Client: How can a binder grip a site that mixes exposed aromatic rings with acidic and basic side chains? My target is a peptidase M15B domain-containing protein from a Verrucomicrobiota bacterium.

The target sequence: MSQAKYDERTEQHIASLQPDFADRVRQWLAECRQQGLNPYIHFGSRSIEEQRKLRQKFLAGGPKAVDPERSYHCYGRAFDWVNITDADGGDAGLAWDDDKTYAKGTHIGAQFQIVGIGSGDNDHLQDARFGTFADLPRSEFGSFPA

The starting minibinder, with 82 residues: SKIERLLEKVEKIFQKLIEDAGDDDEEQAELLQNYFEKLKKLVEEGNIKKAIKLLRKFNKKFAGYFEYFKEMRKAIIEYLFQ

The predicted pose of the binder on its target:
Amino acid sequence: MSQAKYDERTEQHIASLQPDFADRVRQWLAECRQQGLNPYIHFGSRSIEEQRKLRQKFLAGGPKAVDPERSYHCYGRAFDWVNITDADGGDAGLAWDDDKTYAKGTHIGAQFQIVGIGSGDNDHLQDARFGTFADLPRSEFGSFPA
Amino acid sequence: SKIERLLEKVEKIFQKLIEDAGDDDEEQAELLQNYFEKLKKLVEEGNIKKAIKLLRKFNKKFAGYFEYFKEMRKAIIEYLFQ
């Protein structure tokens, strides 16, 4: 995949977020690039139905998945990312296993009210303006740009 | 070798996963292919601990396909304790 393709998909996922959060994510992306990172955002908003399917997979023995009401992705308030180390590099081009790049991206997020979740899911970042899922606006549940 | 046989088994499972995921979403299939190449390198290097850690990460990322990741984990565990 090329840098242009990564950029196109990153923008598609940012565009799926609530507009005020998307603006801060673009600022985060620019600051990351200024500091030597090259983020690829590979996931943004998730539909309620998609999250319900994940919940059903969990109940059938799969990985833990929260109810849709508890997922910032279902409000357009979360994204997942990975650092690009070589856009043309095949097996080494995305830094899936590099905890240091994830930590740096999370640290940069603080100035844009973007926060990690502190567990083993270090590629997930979300809107720090809402401290818990209970603070998320109900009007945004399942209602975000496509 | 034992590692080569493990890689062949994991690759077969992964190719089926990529086909199923690609029918749903081309980006998803491309991510899985990139992931598989990184997993393959870790297994070739004998770094099984990191391979399992990466497999757990992708199981969470692609939880809709967890049955494939369960099958891959079983193959790796069998390799470790054969």

Consultant: It has to cover nonpolar surface without stranding charges away from water. The starting design lays helices 2 and 3 around target W96 and reaches target P63 with helix 4. All structures and outcomes here are computed, with no lab measurement behind them. Each mutant is compared with the working design, the best so far.

Client: Would K41L be a gain or a loss for binding?

Consultant: Neither, by prediction. Binder K41, in helix 2, only grazes target D91, and leucine finds no lasting partner, so little seems at stake. The working design stays.

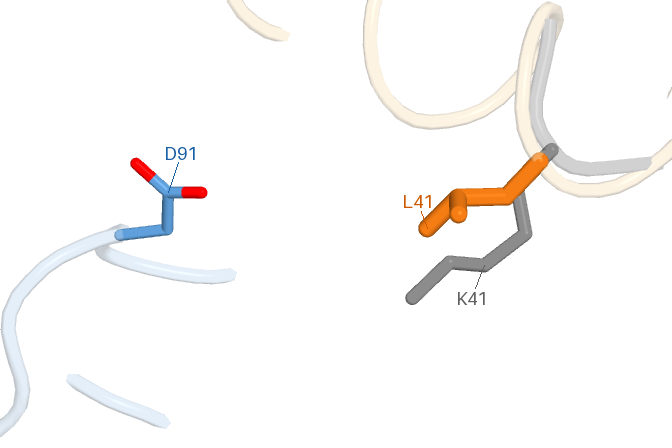
K41L near target D91, with the old side chain gray, the new one orange and target residues blue. Only one of the repeated predictions is pictured each time, with dashes for its possible hydrogen bonds; the text follows the consensus of the predictions, so the two can differ.

Client: Do L54Y and K57R improve recognition of the target?

Consultant: No, predicted recognition worsens. In helix 3, tyrosine keeps the leucine's contact with target W96 and adds D97. Binder K57 packs on target W96 and Y102, hydrogen-bonds to N122 and pairs with D123; arginine trades all that for D97 and D99. Losing that network may be the cost, though the mutations aren't separated. Neither is kept.

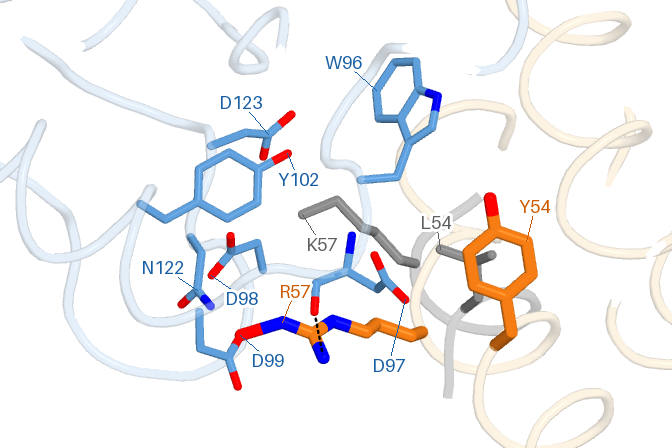
K57R and L54Y with target W96, D97, D99, Y102, N122 and D123.

Client: What's K61E likely to do to binding?

Consultant: Likely diminish it greatly. Binder K61, in helix 3, forms salt bridges with target D80, D121 and D123. With glutamate, no reliable bound arrangement emerges, presumably because the acidic cluster repels another negative charge. Lysine stays.

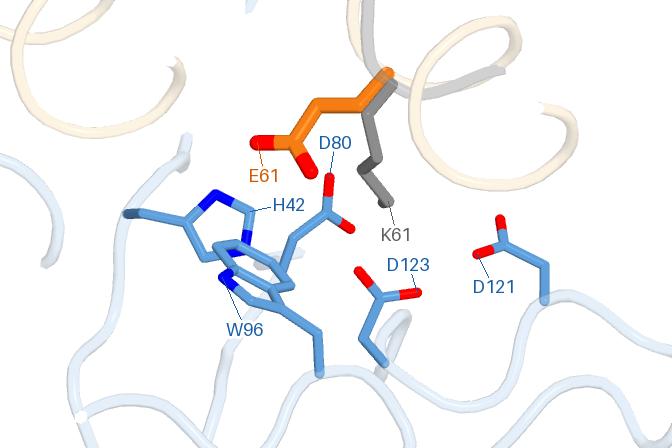
K61E laid onto the earlier design's pose, near target D80, D121 and D123.

Client: What would you expect K38V to do to binding strength?

Consultant: Probably nothing. Binder K38, in helix 2, lies against target W96 and pairs with D97. Valine merely touches D97, while binder N34 picks up target D91. The salt bridge looks dispensable, or its loss is offset. We keep the working design.

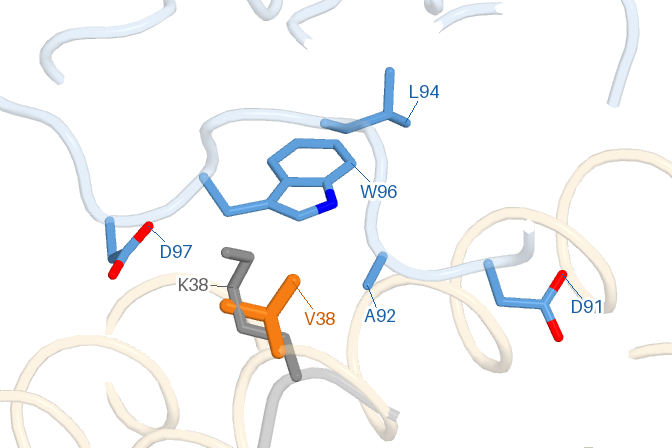
K38V with target D91, W96 and D97.

Client: Would N34S with K38R be a gain or a loss?

Consultant: A predicted gain. Serine preserves the asparagine's packing on target L94 and hydrogen bond to W96. Arginine keeps the salt bridge to target D97 and rests against it instead of W96. Its broad charged group may suit that carboxylate, but neither mutation can take the credit alone. Both enter the working design.

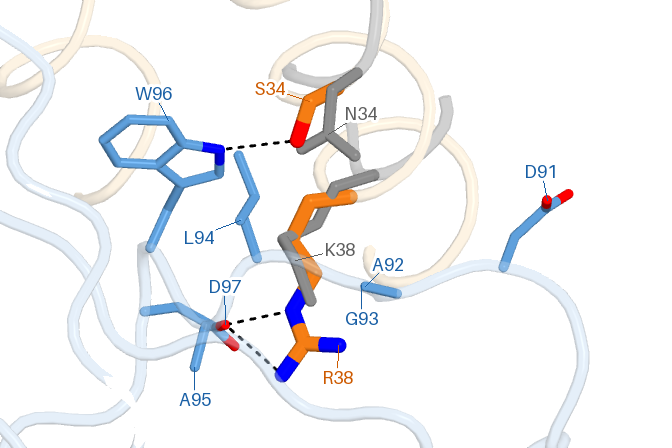
K38R and N34S with target L94, W96 and D97.

Client: Do L54P and K61L improve recognition?

Consultant: No, it's predicted to worsen. Proline at 54 nearly loses the leucine's contact with target W96 and may distort helix 3. Leucine at 61 packs on target H42 and W96 but gives up the salt bridges to D80 and D123. Binder K57 also loses hydrogen bonds. Either mutation could be responsible, and both are dropped.

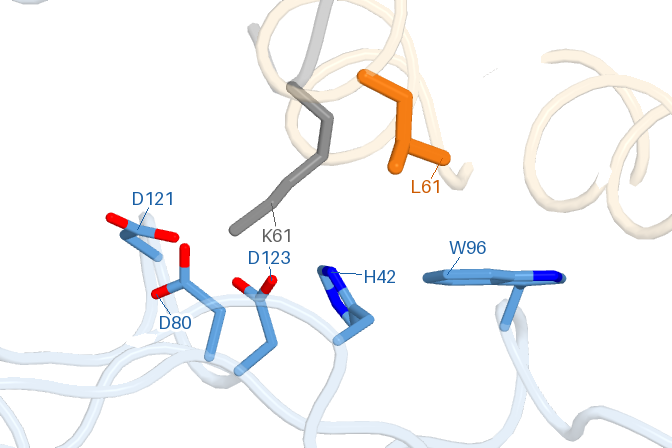
K61L with target H42, D80, W96 and D123.

Client: What are K57W and K61N likely to do?

Consultant: Likely diminish binding sharply. Tryptophan spreads over target W96, D97, D99 and Y102 but loses the lysine's hydrogen bonds and its pairing with D123. Asparagine at 61 offers only a hydrogen bond to target D123. Binder K60 takes up the aspartates, yet that apparently cannot replace two well-placed charges. Both lysines stay.

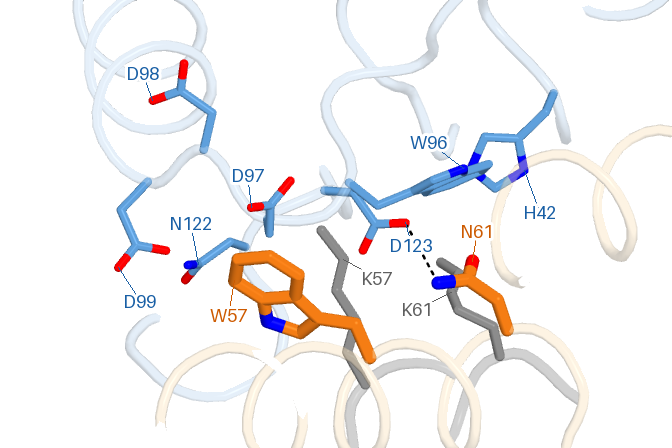
K57W and K61N with target W96, D97, D99, N122 and D123.

Client: What do you expect from F81N?

Consultant: Probably no change in binding. Neither side chain at this helix 4 position holds any contact with the target, which may explain it. We leave F81 alone.

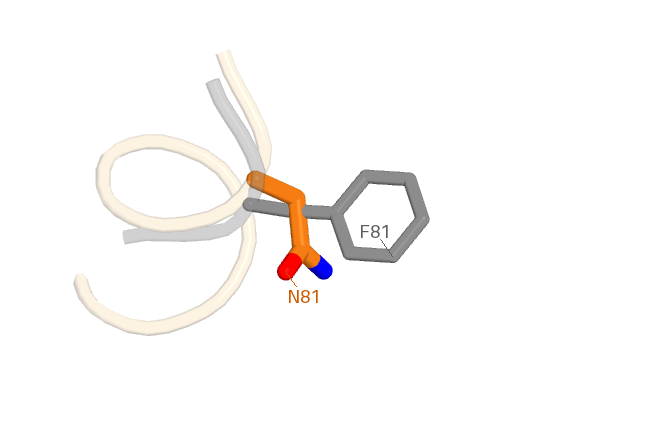
F81N, with no target residue close enough to draw.

Client: Would L31F with L54F be a gain or a loss?

Consultant: A loss, as modelled. Binder L31, in helix 2, fits against target Y40, H42 and W96, whereas phenylalanine keeps only W96. F54 adds target D97 to the leucine's W96 contact. The binder shifts, and its E27 leaves target R9 and H13. The larger rings may crowd the fit, and neither is kept.

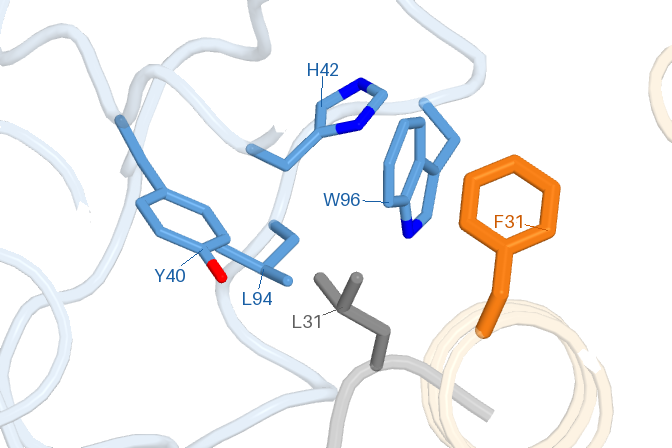
L31F with target Y40, H42, L94 and W96.

Client: Does L31F with K60Q improve recognition?

Consultant: No, predicted recognition is unaffected. F31 touches target H42 and W96 but loses Y40. At 60, in helix 3, lysine and glutamine both just brush target G120. The binder shifts again, with the same E27 losses, so the shift alone seems not to explain the previous result, and suspicion falls on L54F. The working design stands.

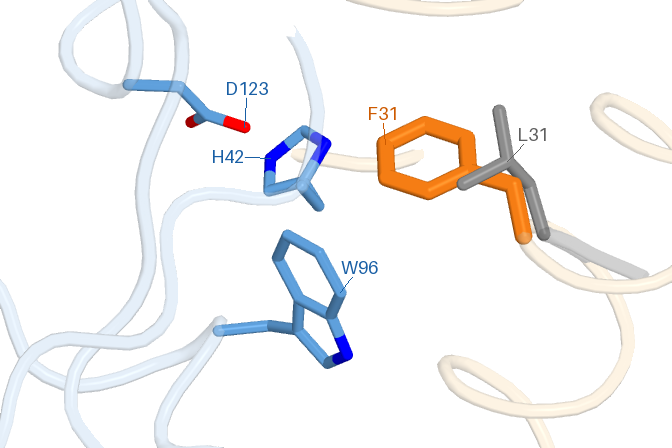
L31F near target H42, W96 and D123, with the old binder laid onto the new pose.

Client: What's K60R likely to do?

Consultant: Likely nothing to binding. Where lysine skims target P63 and G120, arginine packs on G120 and hydrogen-bonds to its backbone. Such a peripheral bond may be worth little more than one to water. It isn't adopted.

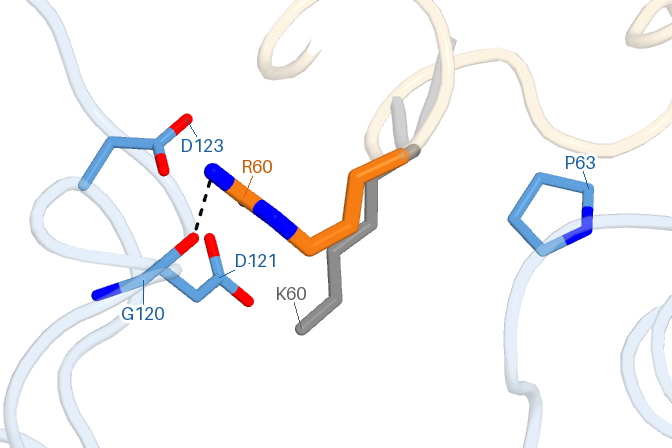
K60R with target P63, G120, D121 and D123.

Client: What would you expect of E37G?

Consultant: Probably no effect on binding. Binder E37, in helix 2, has no stable partner, and glycine scarcely meets target D91 and A92. Neighboring contacts rearrange without apparent net benefit, so glutamate stays.

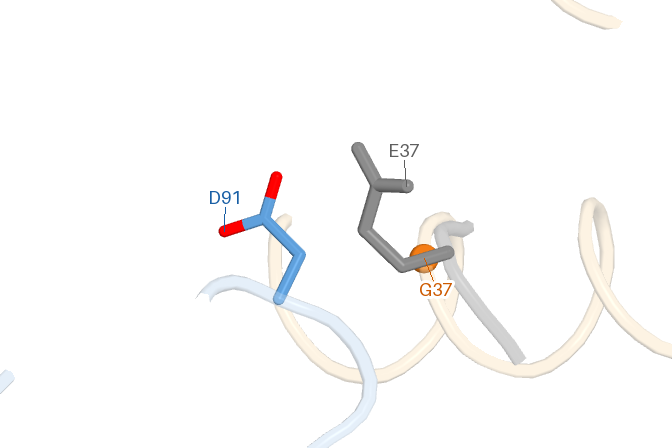
E37G near target D91.

Client: Would K60V with F66L be a gain or a loss?

Consultant: A computed loss. Position 60 remains marginal with valine. Binder F66, in helix 4, covers target K57, G61, G62 and P63, while leucine reaches only P63. A flat ring plausibly suits that glycine-rich loop, and position 60 tolerates other changes, so I suspect F66L, though it isn't isolated. Neither is kept.

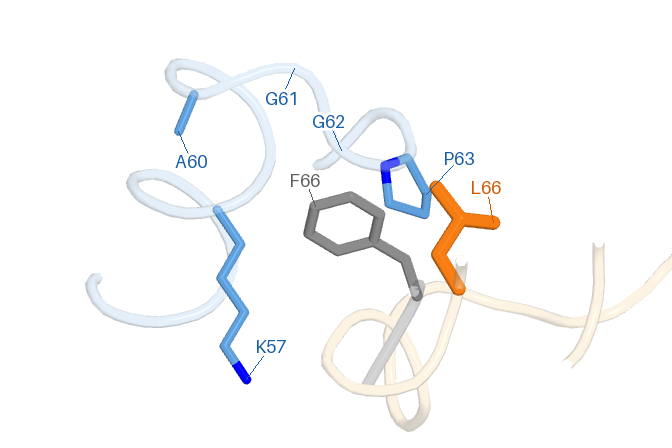
F66L with target K57, G61, G62 and P63.

Client: Do Y35M and K41L improve recognition?

Consultant: Yes, predicted recognition improves. In helix 2, methionine only grazes target W96, as tyrosine does, and L41 just brushes A92, where lysine has no steady partner. These contacts don't explain the gain. K41L alone is neutral in the starting design, which hints at Y35M or the combination. Both carry forward.

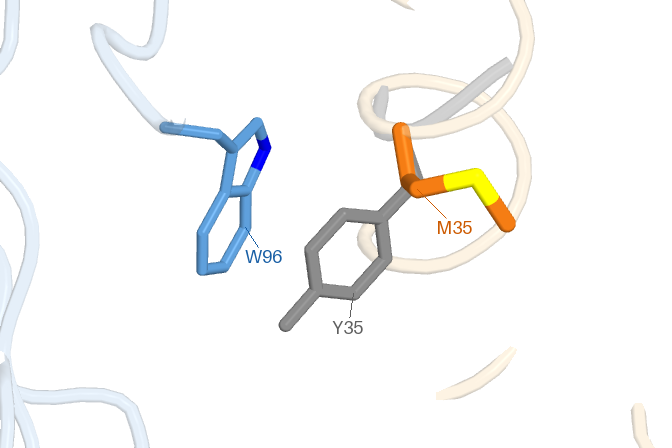
Y35M beside target W96.

Client: What's G64N likely to do?

Consultant: Likely enhance binding. Binder G64, in the loop before helix 4, hardly touches target L54 and K57. With asparagine, the binder's backbone hydrogen-bonds to target K57, perhaps because the loop is less floppy. N64 joins the working design.

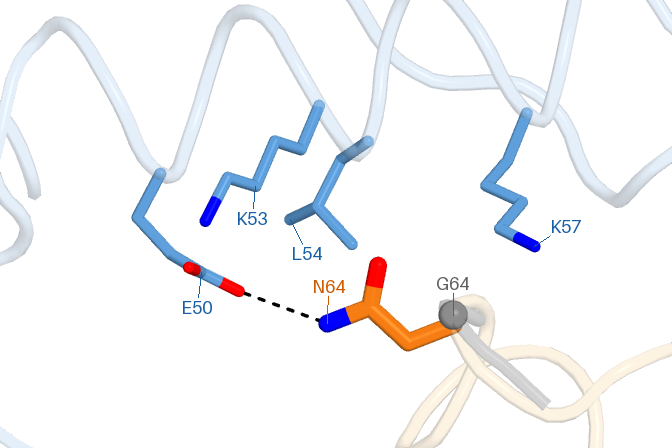
G64N with target L54 and K57.

Client: What would you expect N64D to do to binding strength?

Consultant: Probably strengthen it. In place of the backbone hydrogen bond, aspartate packs against target K57 and forms a salt bridge with it. The two side chains are nearly the same size, so the added charge is the likely reason. D64 is kept.

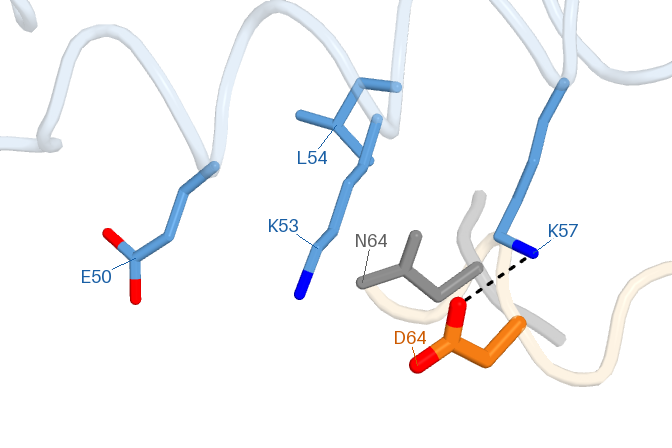
N64D with target E50, K53, L54 and K57.

Client: Which design comes out best overall?

Consultant: That last mutant, carrying N34S, Y35M, K38R, K41L and G64D relative to the start. It is predicted to bind far better than the starting design, and its modelled interface is confident.

Its sequence: SKIERLLEKVEKIFQKLIEDAGDDDEEQAELLQSMFERLKLLVEEGNIKKAIKLLRKFNKKFADYFEYFKEMRKAIIEYLFQ

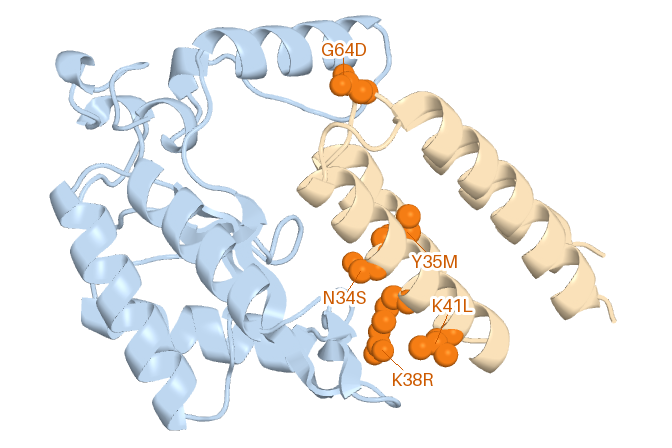
The final complex, with the target pale blue, the binder pale orange and side chains that differ from the start as orange spheres.

Client: So what does this target want from a binder?

Consultant: The predictions favor charges matched to each patch around a nonpolar center. Binder K61 meets target D80 and D123, binder K57 hydrogen-bonds to target Y102, N122 and the W96 backbone, and an aspartate at binder 64 pairs with target K57. Binder L31, L54 and F58 enclose target W96, while F66 covers the target's G61 to P63 loop. Binder E26, E27 and E30 face target K5, R9 and H13, though no mutation probes them directly.

In helix 2, S34 with R38 and M35 with L41 are favored as pairs. Binder positions 37, 60 and 81 tolerate the single changes tried. Above all, avoid an acid at binder 61. Replacing binder K57, putting a ring or proline at 54, and shrinking F66 also look unfavorable, although each of those appears only alongside another mutation.